# Antibody Fv designs against an Actinomycetes YlxR domain-containing protein

Target sequence: MSGRTHARVCPERTCVGCRERAAKSDLLRIVVIEGECVPDDRGTLPGRGAYVHPALVCFDLAVRRRAFPRAFRAQGPLDTAAARRYVEQAAP

Starting Fv: VH: QVQLVQSGAEVKKPGASVKVSCKAFGYTFTNYFIHWVRQAPGQGLEWVGWISPNFGSTNYAQKFQGRVTMTRDTSISTAYMELSRLRSDDTAVYYCARLGSSDSDDHIWGQGTMVTVSS VL: DIQMTQSPSSVSASVGDRVTIACRASESIDNYLNWYQQRPGKAPQLLIYAASNLASGVPSRFSGSGSGTDFTLTINSLQPEDFATYYCQQGYSSPATFGGGTKLEIK

The site centers on the end of the target sequence, where a helix carrying Y86, E88, Q89 and A90 runs into a short tail, A91 and P92. It also takes in target loop residues D41 and R42, which face CDR-H2, and target helix residues L56 and V57, which face the light chain.

Every structure and every effect on binding described here is computed, not measured. Binder residues are marked heavy or light and numbered sequentially along each chain, without an antibody numbering scheme. Each design is made from and compared with the current lead, initially the starting Fv.

## 1. Heavy W50L

Binding under heavy W50L is predicted to be severely impaired. The CDR-H2 tryptophan rests against target A90 and hydrogen bonds to its backbone, while the variant cannot be placed reliably on the target. Leucine has neither the broad ring nor its NH donor, which probably explains the loss. Tryptophan stays.

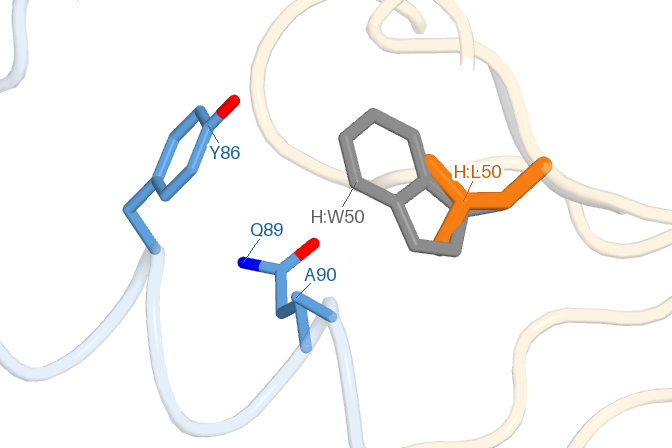
Heavy W50L overlaid on the earlier pose, with the old side chain gray, the new one orange, and target Y86, Q89 and A90 blue. Throughout, dashed lines are the polar contacts of just the one model drawn; the text counts only contacts that most of the models share.

## 2. Heavy F33Y

In silico, heavy F33Y should lower affinity sharply, and it is dropped. This CDR-H1 phenylalanine nestles against target Y86, Q89 and A90, and its backbone hydrogen bonds to Q89. Tyrosine yields no dependable pose, suggesting that an added hydroxyl is hard to accommodate here.

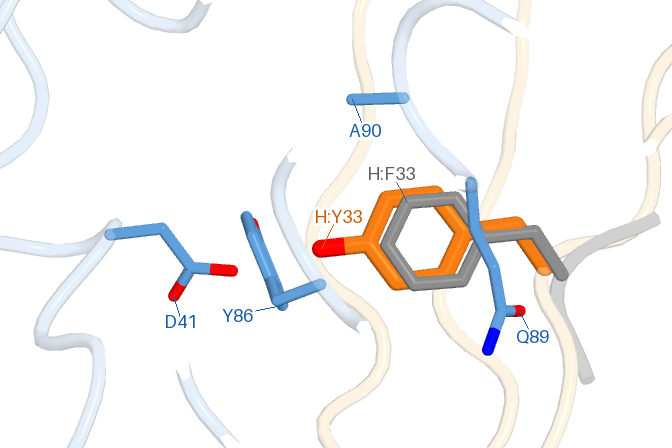
Heavy F33Y overlaid on the earlier pose, with target D41, Y86, Q89 and A90.

## 3. Heavy N31E

Heavy N31E appears beneficial to predicted binding and becomes the current lead. The backbone hydrogen bond of this CDR-H1 residue moves from target Q89 to R85, while heavy S102 loses its bond to target E88. A negative charge may suit the neighborhood of target R85, although no salt bridge is seen.

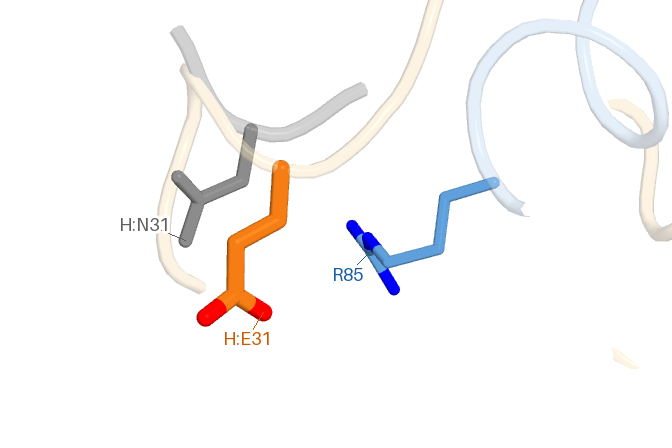
Heavy N31E beside target R85.

## 4. Heavy S102Y

With heavy S102Y, the binder is expected to hold the target far more loosely. In the current lead, this CDR-H3 serine only grazes target L56. The variant has no trustworthy pose, perhaps because the loop lacks room for an aromatic ring. Serine is retained.

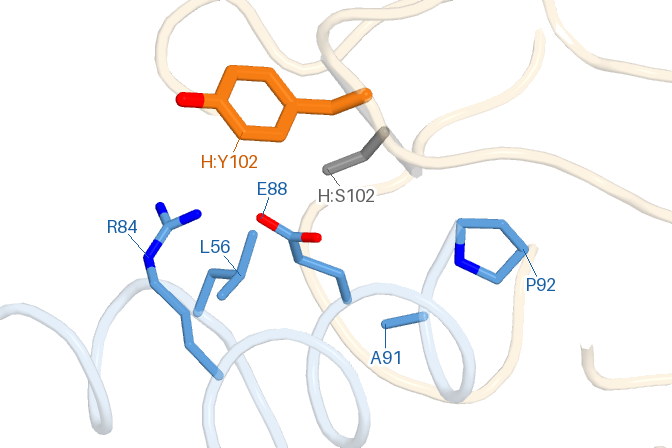
Heavy S102Y with target L56, R84, E88, A91 and P92.

## 5. Heavy E31W

The prediction for heavy E31W is unfavorable, so glutamate stays. The backbone hydrogen bond returns from target R85 to Q89, as with the original asparagine. Both neutral residues trail glutamate, which supports a role for charge without proving it.

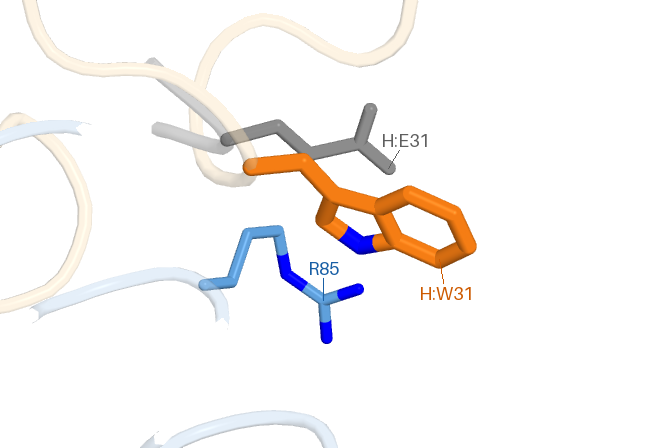
Heavy E31W beside target R85.

## 6. Heavy F55L

Modelled binding under heavy F55L is essentially preserved, and the current lead stands. The CDR-H2 phenylalanine lies against target P39 and Y86, whereas leucine keeps only Y86. The ring's contact with target P39 therefore seems to bring little net benefit.

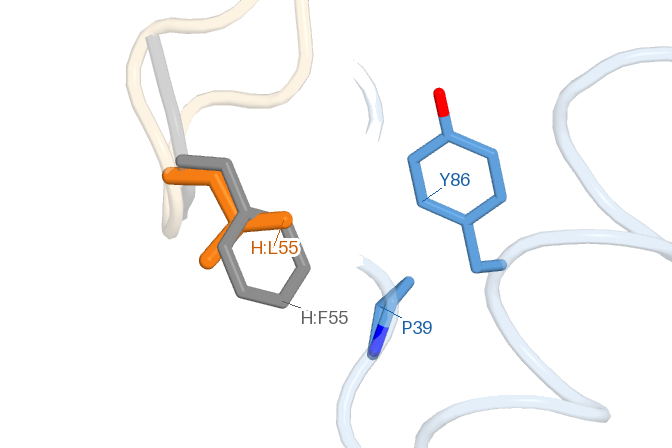
Heavy F55L with target P39 and Y86.

## 7. Heavy S102D

In silico, heavy S102D should greatly reduce affinity, and it is set aside. Serine's marginal contact with target L56 gives way to a complex with no well-defined pose. Repulsion from target E88 is possible, but neutral tyrosine also does badly, so the position may need a residue that is both small and uncharged.

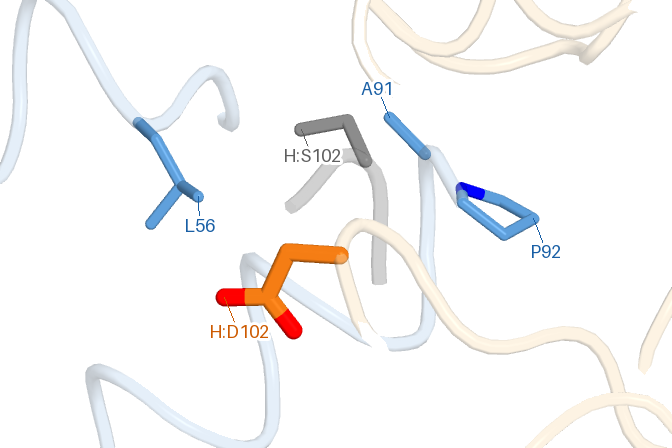
Heavy S102D overlaid on the earlier pose, with target L56, A91 and P92.

## 8. Light Y92W

Light Y92W appears detrimental to computed binding and is not kept. Either ring at this CDR-L3 position sits against target V57. The variant even gains hydrogen bonds, from the heavy F55 backbone to target R42 and from heavy S57 to target Y86, so the contacts do not explain the decline.

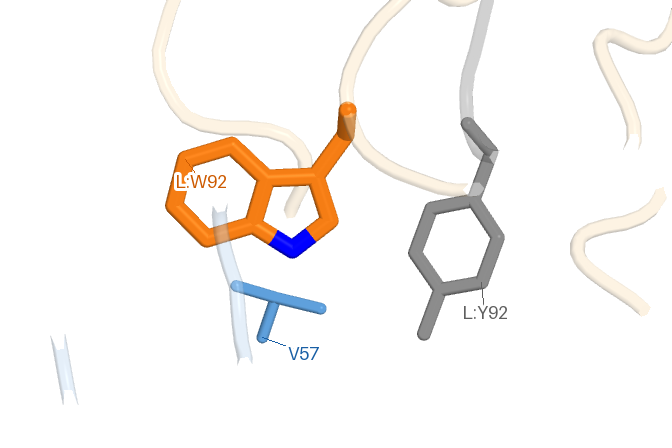
Light Y92W beside target V57.

## 9. Heavy S57Y

Once heavy S57Y is introduced, the binder is predicted to bind more loosely. The CDR-H2 serine hydrogen bonds to target D41. Tyrosine instead bonds to the backbone of target P39 and leans on target D41, R42 and Y86. The added surface apparently does not make up for a short hydroxyl group paired with the carboxylate, and serine stays.

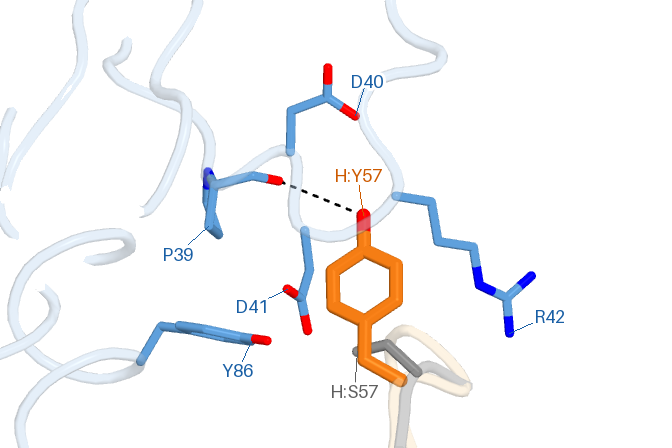
Heavy S57Y with target P39, D40, D41, R42 and Y86.

## 10. Heavy S52N and heavy G100V

The prediction for heavy S52N with heavy G100V is favorable, and this design becomes the current lead. In CDR-H2, a serine with no stable target contact becomes an asparagine that hydrogen bonds to target D41. In CDR-H3, a glycine that skims target P92 becomes a valine resting on target Q89.

Nearby, heavy S101 gains a backbone-to-backbone hydrogen bond with target E88 and contact with target P92. Heavy F55 shifts from target P39 and Y86 to R42. Asparagine's longer reach and a stiffer CDR-H3 could both help, but neither substitution is tested alone, so the credit belongs to the pair.

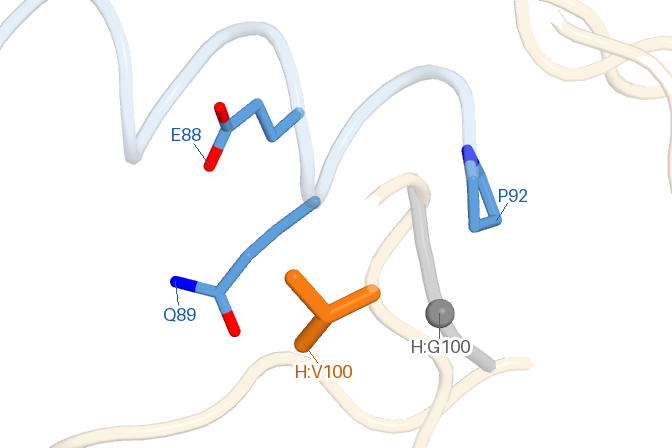
Heavy G100V with target E88, Q89 and P92.

## 11. Heavy F33N

Binding under heavy F33N is predicted to be greatly impaired, and phenylalanine stays. The ring that covers target Y86, Q89 and A90 is removed, and no reliable pose emerges. Taken with the tyrosine result, this suggests a need for a nonpolar side chain of closely matched size.

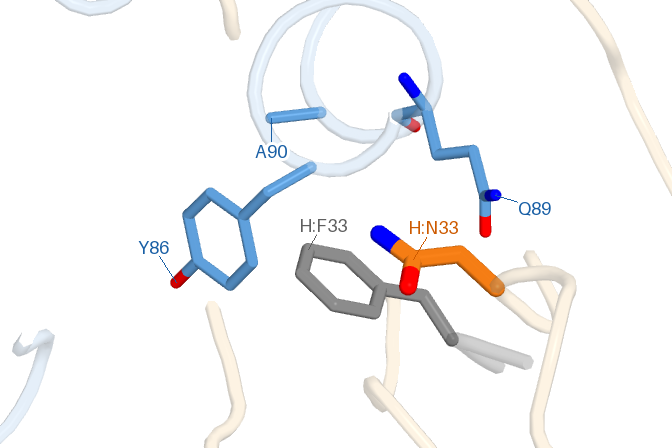
Heavy F33N with target Y86, Q89 and A90.

## 12. Heavy Y32T and heavy H35W

In silico, heavy Y32T with heavy H35W should lower affinity steeply, and neither CDR-H1 substitution is kept. Threonine settles against target Q89, where tyrosine only brushes target R85 and Q89. Tryptophan preserves histidine's hydrogen bond to the target Q89 backbone and its contact with P92, and adds target A90. However, heavy V100 loses contact with target Q89. Crowding by the larger ring or lost support from the tyrosine could be responsible, and this design cannot separate them.

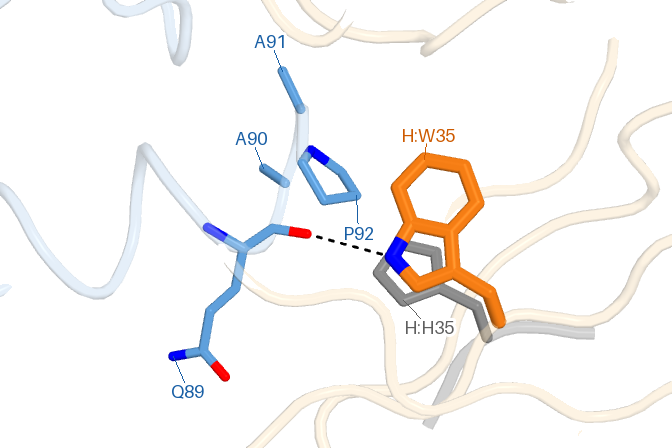
Heavy H35W with target Q89, A90, A91 and P92.

## 13. Heavy F55G

Heavy F55G appears beneficial to modelled binding and is carried into the current lead. Phenylalanine at this stage lies against target R42 and hydrogen bonds to it through the binder backbone, while glycine hardly reaches it. Lost contacts do not explain a gain. Glycine may let CDR-H2 adopt a less strained shape, an option that leucine would not have offered.

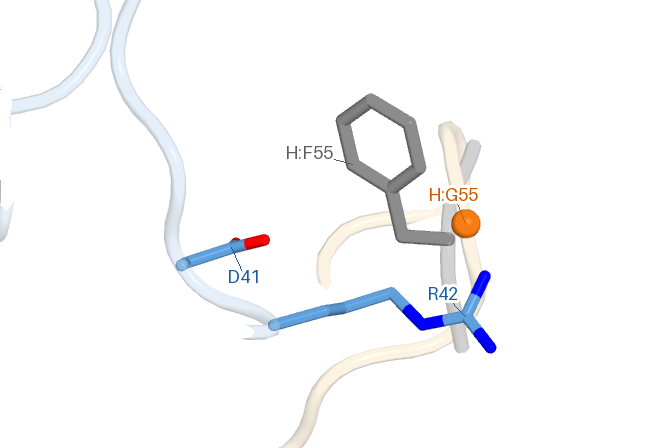
Heavy F55G with target D41 and R42.

## 14. Heavy F33Y and light D30S

With heavy F33Y and light D30S in place, the binder is expected to bind much more loosely, so both are dropped. Tyrosine keeps phenylalanine's contacts with target Y86, Q89 and A90, and the CDR-L1 serine gives up a faint contact with target V57.

Elsewhere, heavy N52 and S57 both lose their hydrogen bonds to target D41. Heavy W50 gains contact with target Y86, light Y32 slides from target L56 to A55, and light E27 approaches the like-charged target D26. Heavy F33Y is the likelier cause, given its effect alone in design 2, though light D30S may contribute.

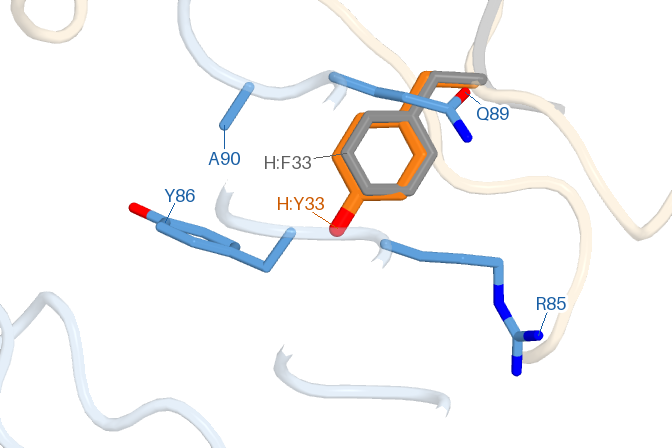
Heavy F33Y, with the old binder overlaid on the new pose, beside target R85, Y86, Q89 and A90.

## 15. Light N34Q

For light N34Q, the prediction is no appreciable effect, and the current lead is unchanged. Both amides at this CDR-L1 position hydrogen bond to the backbone of target P92, so the extra methylene seems to be tolerated.

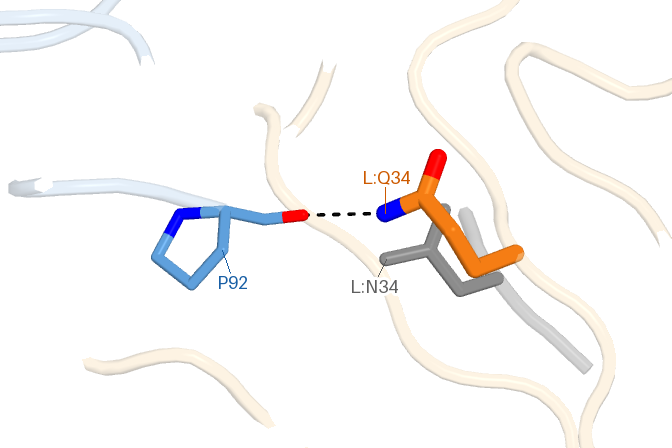
Light N34Q beside target P92.

## 16. Heavy G55D

Computed binding under heavy G55D is severely impaired, and glycine stays. Where glycine scarcely meets target R42, aspartate restores a backbone hydrogen bond to it. It also brings a negative charge close to target D41, which loses its bond to heavy N52. Repulsion is a plausible cause, possibly compounded by reduced backbone freedom.

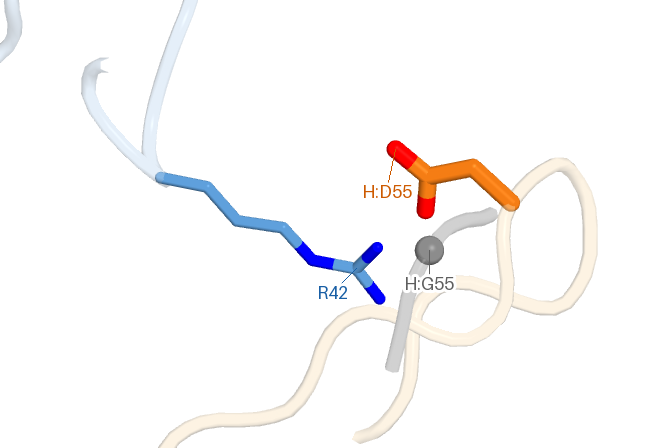
Heavy G55D beside target R42.

## 17. Light S93T

In silico, light S93T should leave affinity about the same, and it is not adopted. The CDR-L3 serine grazes target A91, and threonine adds only a glancing contact with target A55. The extra methyl group is probably too peripheral to matter.

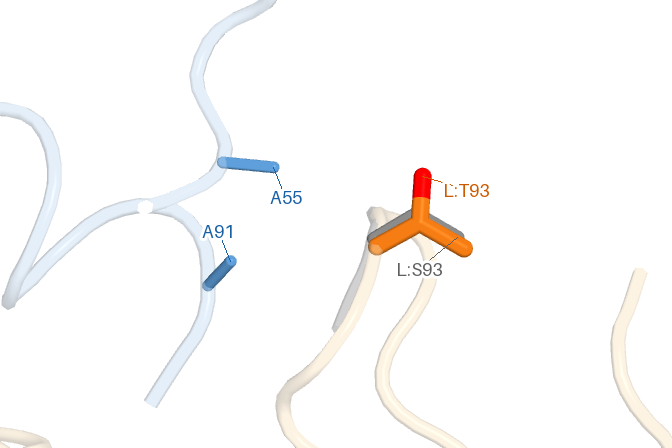
Light S93T with target A55 and A91.

## The final lead

The best design overall is design 13, which carries heavy N31E, S52N, F55G and G100V with the light chain unchanged. It is predicted to bind far better than the starting Fv, and its interface is modelled with confidence.

Final Fv: VH: QVQLVQSGAEVKKPGASVKVSCKAFGYTFTEYFIHWVRQAPGQGLEWVGWINPNGGSTNYAQKFQGRVTMTRDTSISTAYMELSRLRSDDTAVYYCARLVSSDSDDHIWGQGTMVTVSS VL: DIQMTQSPSSVSASVGDRVTIACRASESIDNYLNWYQQRPGKAPQLLIYAASNLASGVPSRFSGSGSGTDFTLTINSLQPEDFATYYCQQGYSSPATFGGGTKLEIK

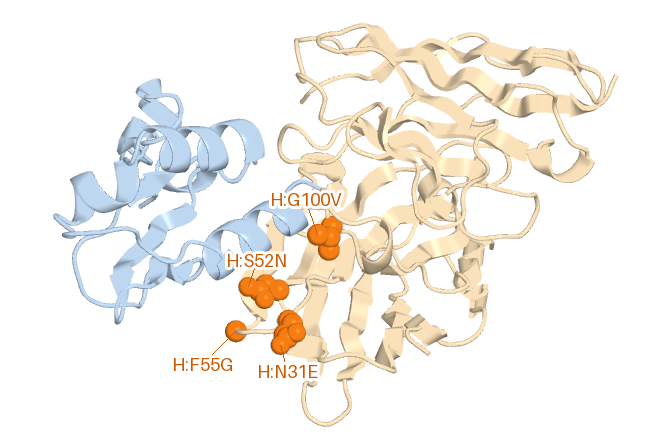
The whole final complex, with the target pale blue, the binder pale orange and the side chains that differ from the start as orange spheres.

## What this target wants from a binder

The predictions favor a close fit around target Y86 through P92. Heavy F33 supplies a nonpolar ring against the helix, and heavy W50 supplies both a ring and a donor for the target A90 backbone. Heavy H35 bonds to the target Q89 backbone, while heavy V100 and S101 cover target E88, Q89 and P92. An amide at light 34, either asparagine or glutamine, reaches the target P92 backbone.

At target D41, the favored arrangement is short, neutral hydrogen-bond donors at heavy 52 and 57, with glycine at heavy 55. The evidence for heavy N52 and V100 applies only to the pair. Glutamate is the best residue tried at heavy 31, although its backbone bond is back on target Q89 in the final complex, so the bond to R85 is an uncertain explanation. Serine is preferred at heavy 102, where it again bonds to target E88. Light Y32 and Y92 provide aromatic cover for the hydrophobic patch at target L56 and V57.

The predictions argue against polar groups at heavy 33, leucine at heavy 50, aspartate at heavy 55 or 102, and the heavy Y32T and H35W pair. They also disfavor added aromatic bulk at heavy 31, 57 and 102 and at light 92. On this site, extra contact alone is a poor guide, and preserving the helix packing and the hydrogen bonds to target D41 appears to matter more.